User: The target is lipid-A-disaccharide synthase from Bacillota.

Target sequence: MKKVSILLVGGIRDEKAAKIIQNLKSGLSQREINADVQFVNTYKTQDLSIFEDKMDMVVTAGTAAIQTKLPVIQGLCLLYPWMGMDKLYQDIEKNIK

Starting minibinder: SRPFRRLLRAVIRLVNAITGTDATEDEEDEAVDFFFRKYEEEGMSPEAVLREILRRLLRYLFQ

The two are predicted to dock like this:
Amino acid sequence: MKKVSILLVGGIRDEKAAKIIQNLKSGLSQREINADVQFVNTYKTQDLSIFEDKMDMVVTAGTAAIQTKLPVIQGLCLLYPWMGMDKLYQDIEKNIK
Amino acid sequence: SRPFRRLLRAVIRLVNAITGTDATEDEEDEAVDFFFRKYEEEGMSPEAVLREILRRLLRYLFQ
């Protein structure tokens, strides 16, 4: 099982982020990916530089532009499960090293 | 166009209600923007955009 560290970034409530993390980790586990996911609320934190040495990629829960050296993956489907998750999983897989 | 954007918002609200998706107004606007860009920027017809939403809904409901 491959291991990745994902920084989830968005302006969402902590309880909603927890549900999104659980769903994301479950879906990635079905693809044989063990994801450690850490949430950063953009309302509380603007500087992502302290995460750039620790994390593999950023996934956004929304459409906001994020400035970082990490690969940034759009995760709007995390807010809307019916929109489909396949693109997100594929984008995450492309960025695993 | 504004009439299509308004229709799109109504459709997305209906889909969210059907799927039990809990979304704020700002989150609804992000979903509307996503599909509206397919019409505005990618050149999909309004009918094609609505058909894509229906396809995703049906896939979700019957998976």
């Amino acid at each position: 099982m491959k291991k990745v560290s994902i920084l989830l970034v968005g302006g969402i409530r902590d309880e909603k982020a927890a549900k999104i993390i659980q769903n994301l980790k479950s879906g990635l586990s079905q693809r044989e990916i063990n994801a450690d996911v850490q949430f950063v609320n953009t309302y509380k934190t603007q500087d992502l530089s302290i995460f750039e040495d620790k994390m593999d990629m950023v996934v956004t829960a929304g459409t906001a532009a994020i400035q970082t050296k990490l690969p940034v993956i759009q995760g709007l489907c995390l807010l809307y499960p019916w929109m489909g998750m396949d693109k997100l999983y594929q984008d995450i897989e492309k960025n695993i090293k | 166009s504004r009439p299509f954007r308004r229709l799109l918002r109504a459709v997305i609200r209906l889909v969210n209600a059907i799927t039990g998706t809990d979304a704020t107004e700002d989150e609804e606007d992000e979903a509307v923007d996503f599909f509206f860009r397919k019409y505005e920027e990618e050149g999909m017809s309004p009918e094609a955009v609505l058909r894509e939403i229906l396809r995703r809904l049906l896939r979700y409901l019957f998976q």

Expert: Every structure and outcome here reflects how a prediction model sees the interface, and none is a laboratory measurement.

User: What does V15E+R37G do in the first round?

Expert: It scores below the starting design. Binder V15, in helix 1, rests against target W82, while R37, in helix 2, only grazes target T63. The variant has no reliable pose. A charge beside the tryptophan may be costly, and glycine may loosen the helix. The start remains the working design.

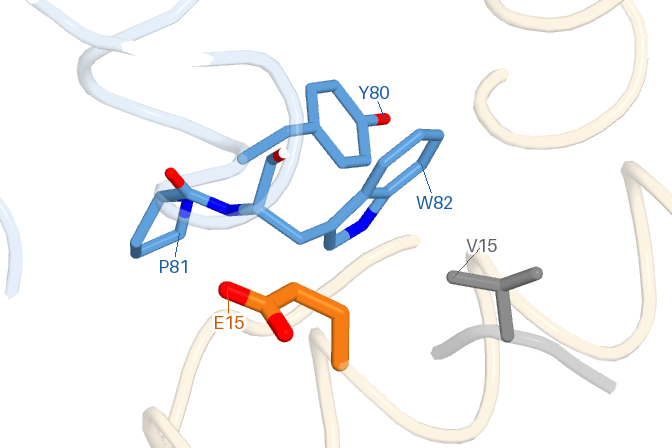
V15E laid onto the earlier pose, with the old side chain gray, the new one orange and target Y80, P81 and W82 blue. Dashes in these pictures mark polar contacts in a single prediction; a bond that most other predictions lack is treated as absent in the text.

User: What about F34Y+F35V, in helix 2?

Expert: The modelled interaction gets weaker. Binder F34 lies against target L76 and M83, and F35 against target W82 and M83. Adding a hydroxyl to one ring and replacing the other with a small valine probably spoils this hydrophobic fit, though the variant's placement is uncertain.

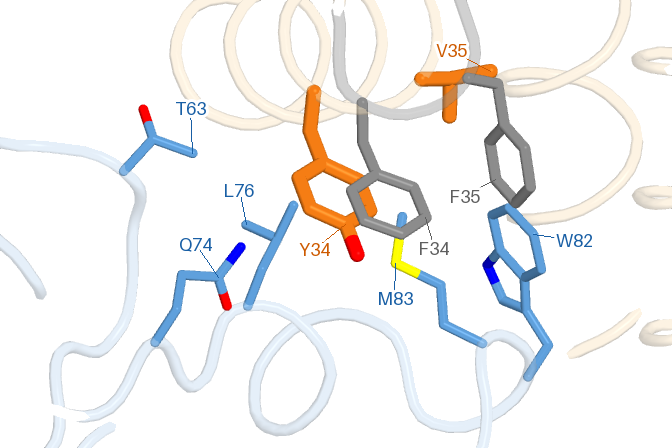
F34Y+F35V with target L76, W82 and M83.

User: And A31G+Y60S?

Expert: It ranks about level with the working design, which stays. In helix 2, glycine only brushes target L76 and Y80, where alanine packed against Y80. In helix 3, serine keeps tyrosine's contact with target W82 but loses P81. Binder R56 gains packing on W82 as A23 loses Y80, so gains may offset losses.

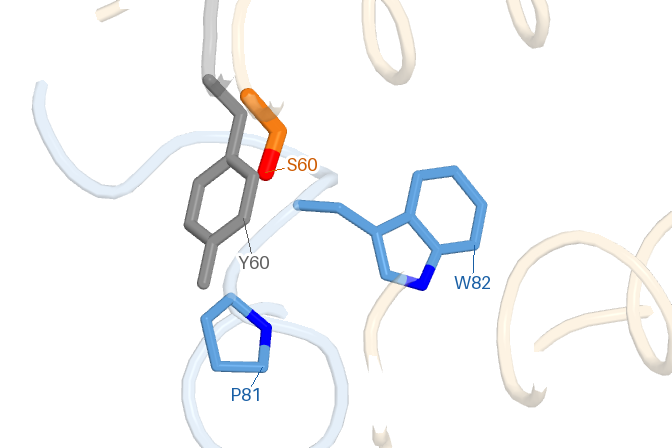
Y60S beside target P81 and W82.

User: How does D26E+A31G+Y60S compare?

Expert: Predicted binding is again essentially unchanged. Binder D26, in helix 2, has no lasting contact, whereas the longer glutamate hydrogen-bonds to target Y43. The other mutations behave much as before, so that bond brings no evident benefit, and nothing is carried forward.

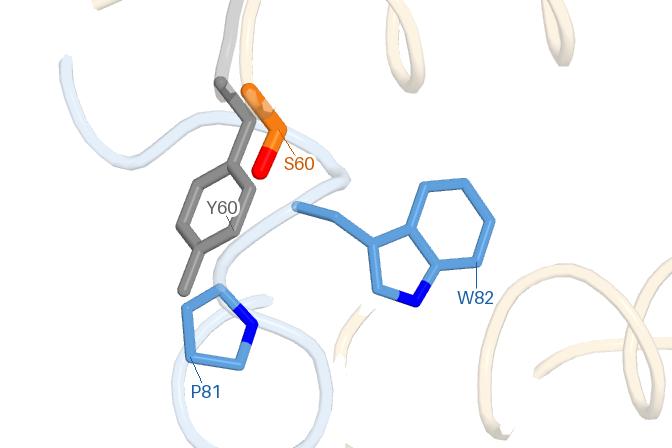
Y60S in this variant, with target P81 and W82.

User: What happens with E27L+E30W?

Expert: This pair ranks far worse. In helix 2, binder E27 forms a salt bridge with target K16, lies against L79 and hydrogen-bonds through its backbone to Y80. Binder E30 sits against target G62. No dependable pose emerges, but leucine cannot keep the salt bridge, and tryptophan may crowd the target loop.

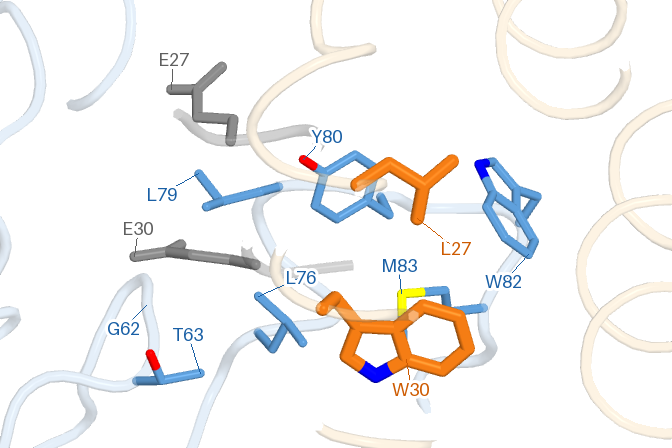
E27L+E30W laid onto the earlier pose, near target G62, T63, L79 and Y80.

User: And D22N+E30R?

Expert: It scores about the same and is not kept. Binder loop residue 22 bonds to target K16 through its backbone, which asparagine also does. Arginine at 30 trades packing on target G62 for glancing contacts with G62, L76 and Y80, while binder N16 and A23 stop packing on Y80. Neither negative charge seems essential in this pose.

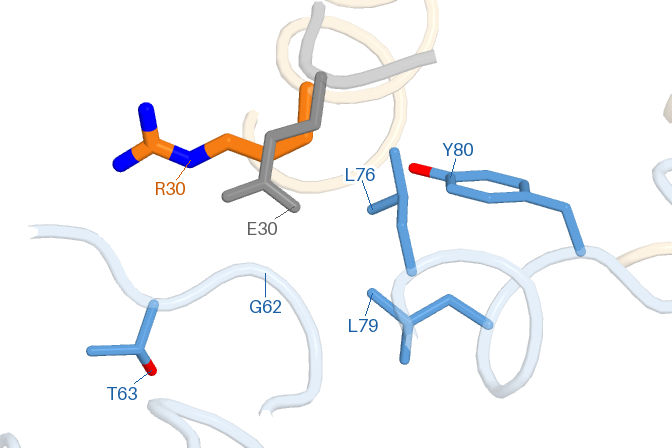
E30R with target G62, L76 and Y80.

User: What does D22L+F34I+Y60F give?

Expert: It is predicted to bind far more weakly, with no trustworthy placement. Isoleucine may cover target L76 and M83 less well than binder F34 does. Leucine also makes the loop by target K16 greasier, and the ring against target P81 and W82 loses its hydroxyl. Their effects cannot be separated.

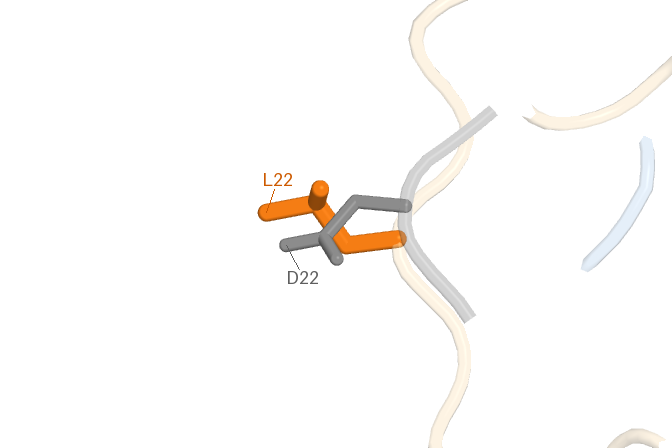
D22L laid onto the earlier pose, with no target residue near enough to draw.

User: How about D22E+F36Y+M44E?

Expert: The ranking hardly moves, so the working design stays. Glutamate at 22 only skims target K16, losing the backbone bond. Binder positions 36, in helix 2, and 44, in a loop, make no persistent contact before or after, which may explain their tolerance.

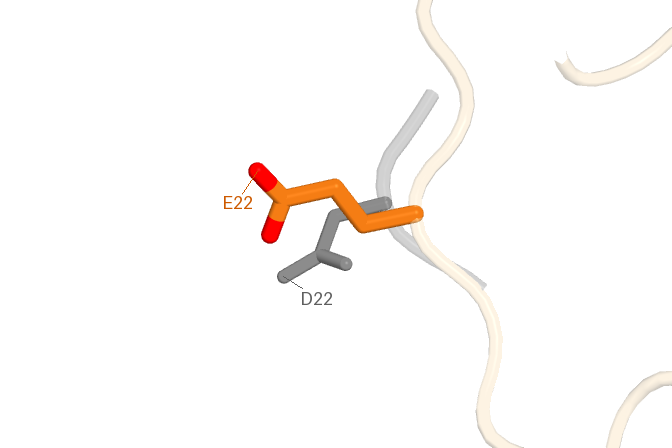
D22E, with no target residue within drawing range.

User: What comes of T21S+A31E+F35Y?

Expert: The modelled interaction gets much weaker, and the pose is unresolved. Binder T21, in the loop, and A31 both lean on target Y80, while F35 meets target W82 and M83. Glutamate plausibly forces bulk and charge into a tight space, though losing threonine's methyl or adding tyrosine's hydroxyl could also hurt.

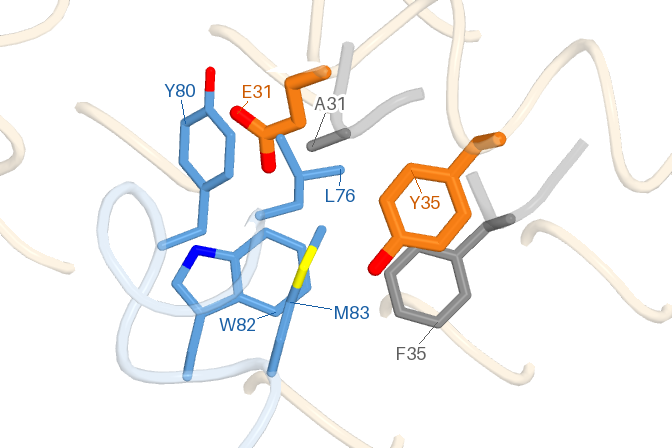
A31E+F35Y with target L76, Y80, W82 and M83.

User: And V15W+E30K+A31G?

Expert: This scores far above the working design and replaces it. Where valine packed only on target W82, binder W15 spreads across Y80, P81 and W82 and hydrogen-bonds to the backbone of L79. Binder position 30 moves from target G62 to L76, and G31 lightly touches target Y80 and W82.

The pose shifts too. Binder N16 switches its hydrogen bond from target W82 to Y80, the G20 backbone bonds to target R13, T21 leaves Y80 and bonds to target K16, and T19 leaves W82. Tryptophan's broad ring and donor NH seem well suited to this aromatic patch, perhaps with glycine making room, but no variant isolates its effect.

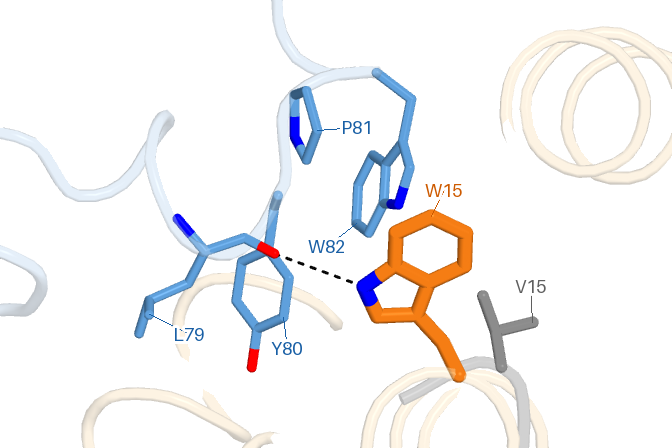
V15W with target L79, Y80, P81 and W82, the old binder laid onto the new pose.

User: From there, what does G31F+F34M+R56V do?

Expert: It ranks far worse and cannot be placed reliably. Binder G31 sits close to target Y80 and W82, where a ring would probably clash. Methionine replaces the aromatic face against target W82 and M83. In helix 3, valine cannot reproduce the hydrogen bond from binder R56 to the backbone of W82.

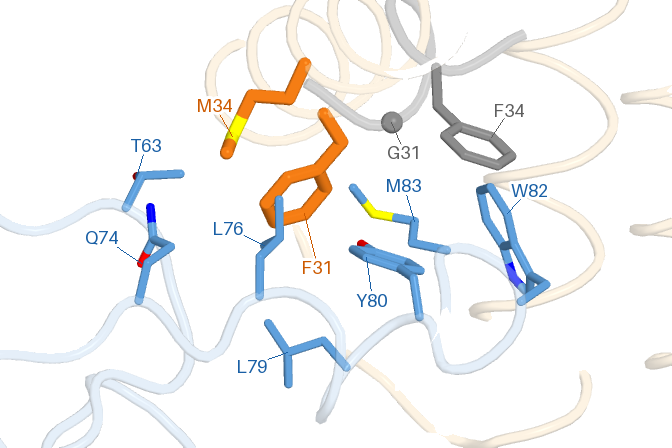
G31F+F34M among target L76, Y80, W82 and M83.

User: What about G31Y+F35D+Y60V?

Expert: Predicted binding is much weaker, with no settled pose. Tyrosine may overfill binder position 31, and aspartate puts a charge where F35 meets target W82. Valine also removes the Y60 side chain, which packs against target P81 and W82 and bonds to the P81 backbone. Any of these could contribute.

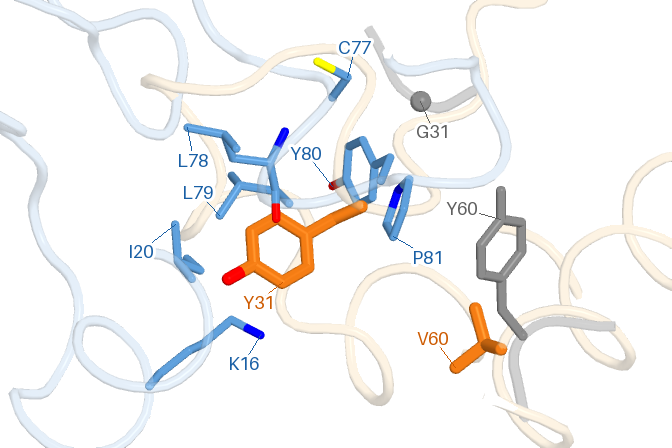
G31Y+Y60V laid onto the earlier pose, near target K16, L79, Y80 and P81.

User: And T21S+L57K?

Expert: It scores far below the working design. Binder T21 hydrogen-bonds to target K16 and nestles against K16 and L79, while L57, in helix 3, contacts target W82. Serine keeps the hydroxyl but offers less packing surface, and lysine brings charge to a hydrophobic site. Either may be responsible, as the new pose is too uncertain to read.

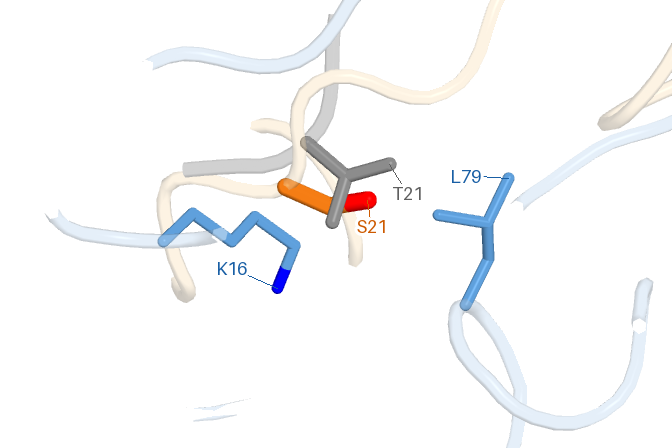
T21S laid onto the earlier pose, beside target K16 and L79.

User: How does D26E+R56F fare?

Expert: It is predicted to bind more tightly and becomes the working design. Binder position 26 exchanges a hydrogen bond to target T63 for packing against it. F56 gives up arginine's bond to the target W82 backbone but covers both P81 and W82, a plausible site for a ring. Binder T19 gains a bond to target K16 and T21 reaches target I12, while binder L57 and Y60 lose their packing on W82 and P81, respectively. Neither mutation can be credited alone.

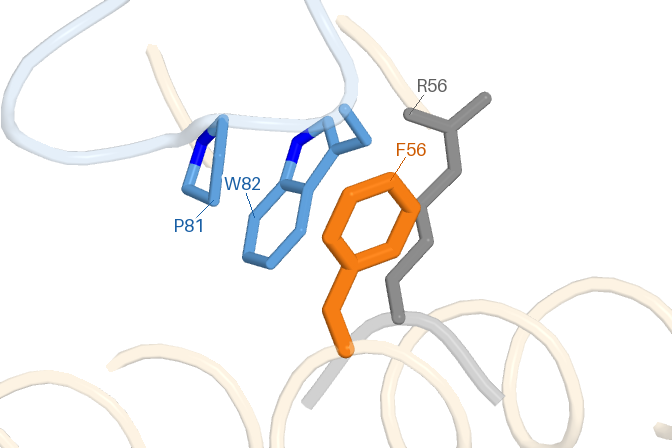
R56F with target P81 and W82, the old binder laid onto the new pose.

User: What does D22E+L57F+Y60S do?

Expert: The modelled interaction becomes far weaker. Binder E22 keeps the backbone bond to target G11 but loses aspartate's contacts with Y43. F57 gains target W82, while S60 merely grazes target P81, where tyrosine lay against K19. Binder T21 also loses its packing on target I12 and its bond to K16, and F56 loses P81. A disturbed binder loop may be part of the cost.

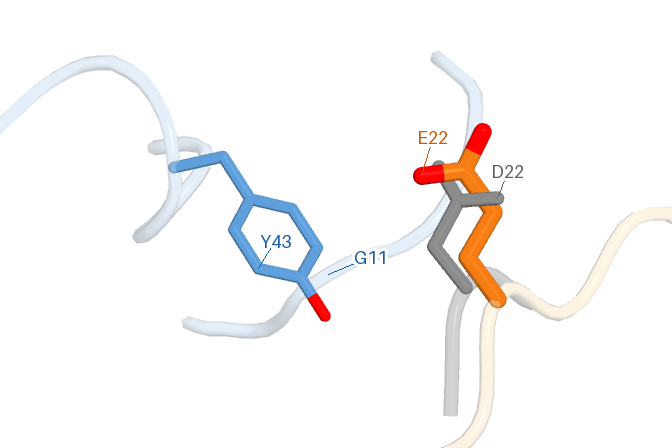
D22E with target G11 and Y43.

User: And E27Y+F34I+F35E?

Expert: That ranks much worse. Binder Y27 touches target G62 and L76 but lacks glutamate's hydrogen bonds with T63 and Y80. I34 meets target L76 and M83 instead of W82 and M83, and E35 hydrogen-bonds to W82 where phenylalanine packed. Binder I12 loses W82 too, and the T19 and G20 bonds to target K16 and R13 disappear. The new polar contact apparently cannot repay these losses.

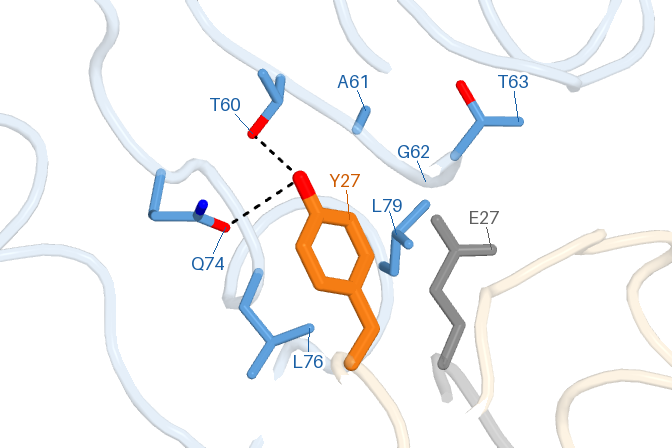
E27Y with target G62, T63, L76 and L79.

User: What about F56R+L57F+Y60S?

Expert: It scores above the working design and is kept. Binder R56 gives up target P81 but regains its bond to the W82 backbone. F57 packs against W82, which leucine was no longer reaching, and S60 leaves target K19 to skim P81 and W82. Binder D22 gains a salt bridge with target R13.

L57F+Y60S ranks far worse alongside E22 and F56, so context matters. Keeping D22, restoring R56 or both could make the difference.

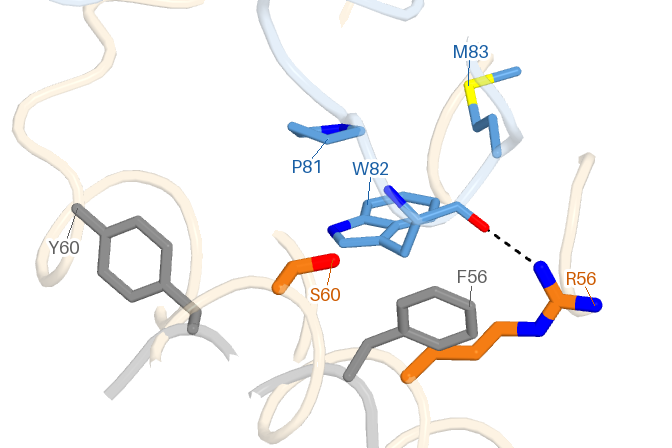
F56R+Y60S with target P81, W82 and M83, the old binder laid onto the new pose.

User: Which design is best overall, and what does this target want?

Expert: The best carries V15W+D26E+E30K+A31G+L57F+Y60S. It ranks far better than the start, and its interface is predicted with confidence.

Final sequence: SRPFRRLLRAVIRLWNAITGTDATEEEEDKGVDFFFRKYEEEGMSPEAVLREILRRFLRSLFQ

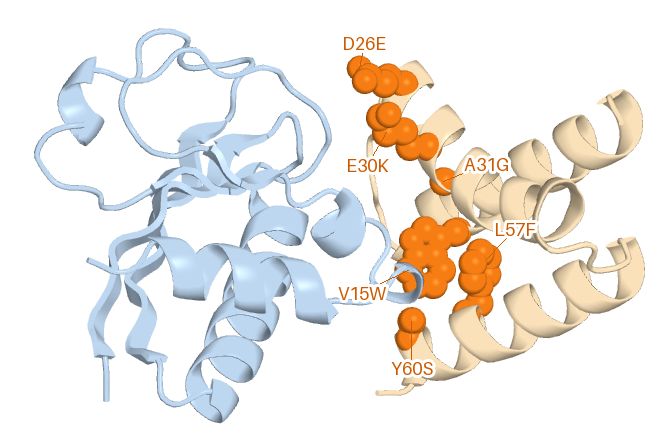
The whole final complex, with the target pale blue, the binder pale orange and side chains that differ from the start as orange spheres.

The predictions favor a hydrophobic, largely aromatic cradle around target Y80, W82 and M83, built from binder I12, W15, F34, F35 and F57. Hydrogen bonds line it, from binder W15 to the target L79 backbone, N16 to Y80, and R56 to the W82 backbone, although phenylalanine also serves at 56 in one setting. Position 31 does best small, and position 60 can be small too.

Beside the cradle, the predictions favor polar side chains that also pack: binder T21 at target K16 and L79, D22 at R13, E26 and E27 at T63, and K30 at T63 and L76.

They disfavor bulk or charge at 31, charge at 15, 35 or 57, and replacing T21, E27, F34 or F35. These warnings all come from combined mutations, so each is an inference about the individual position.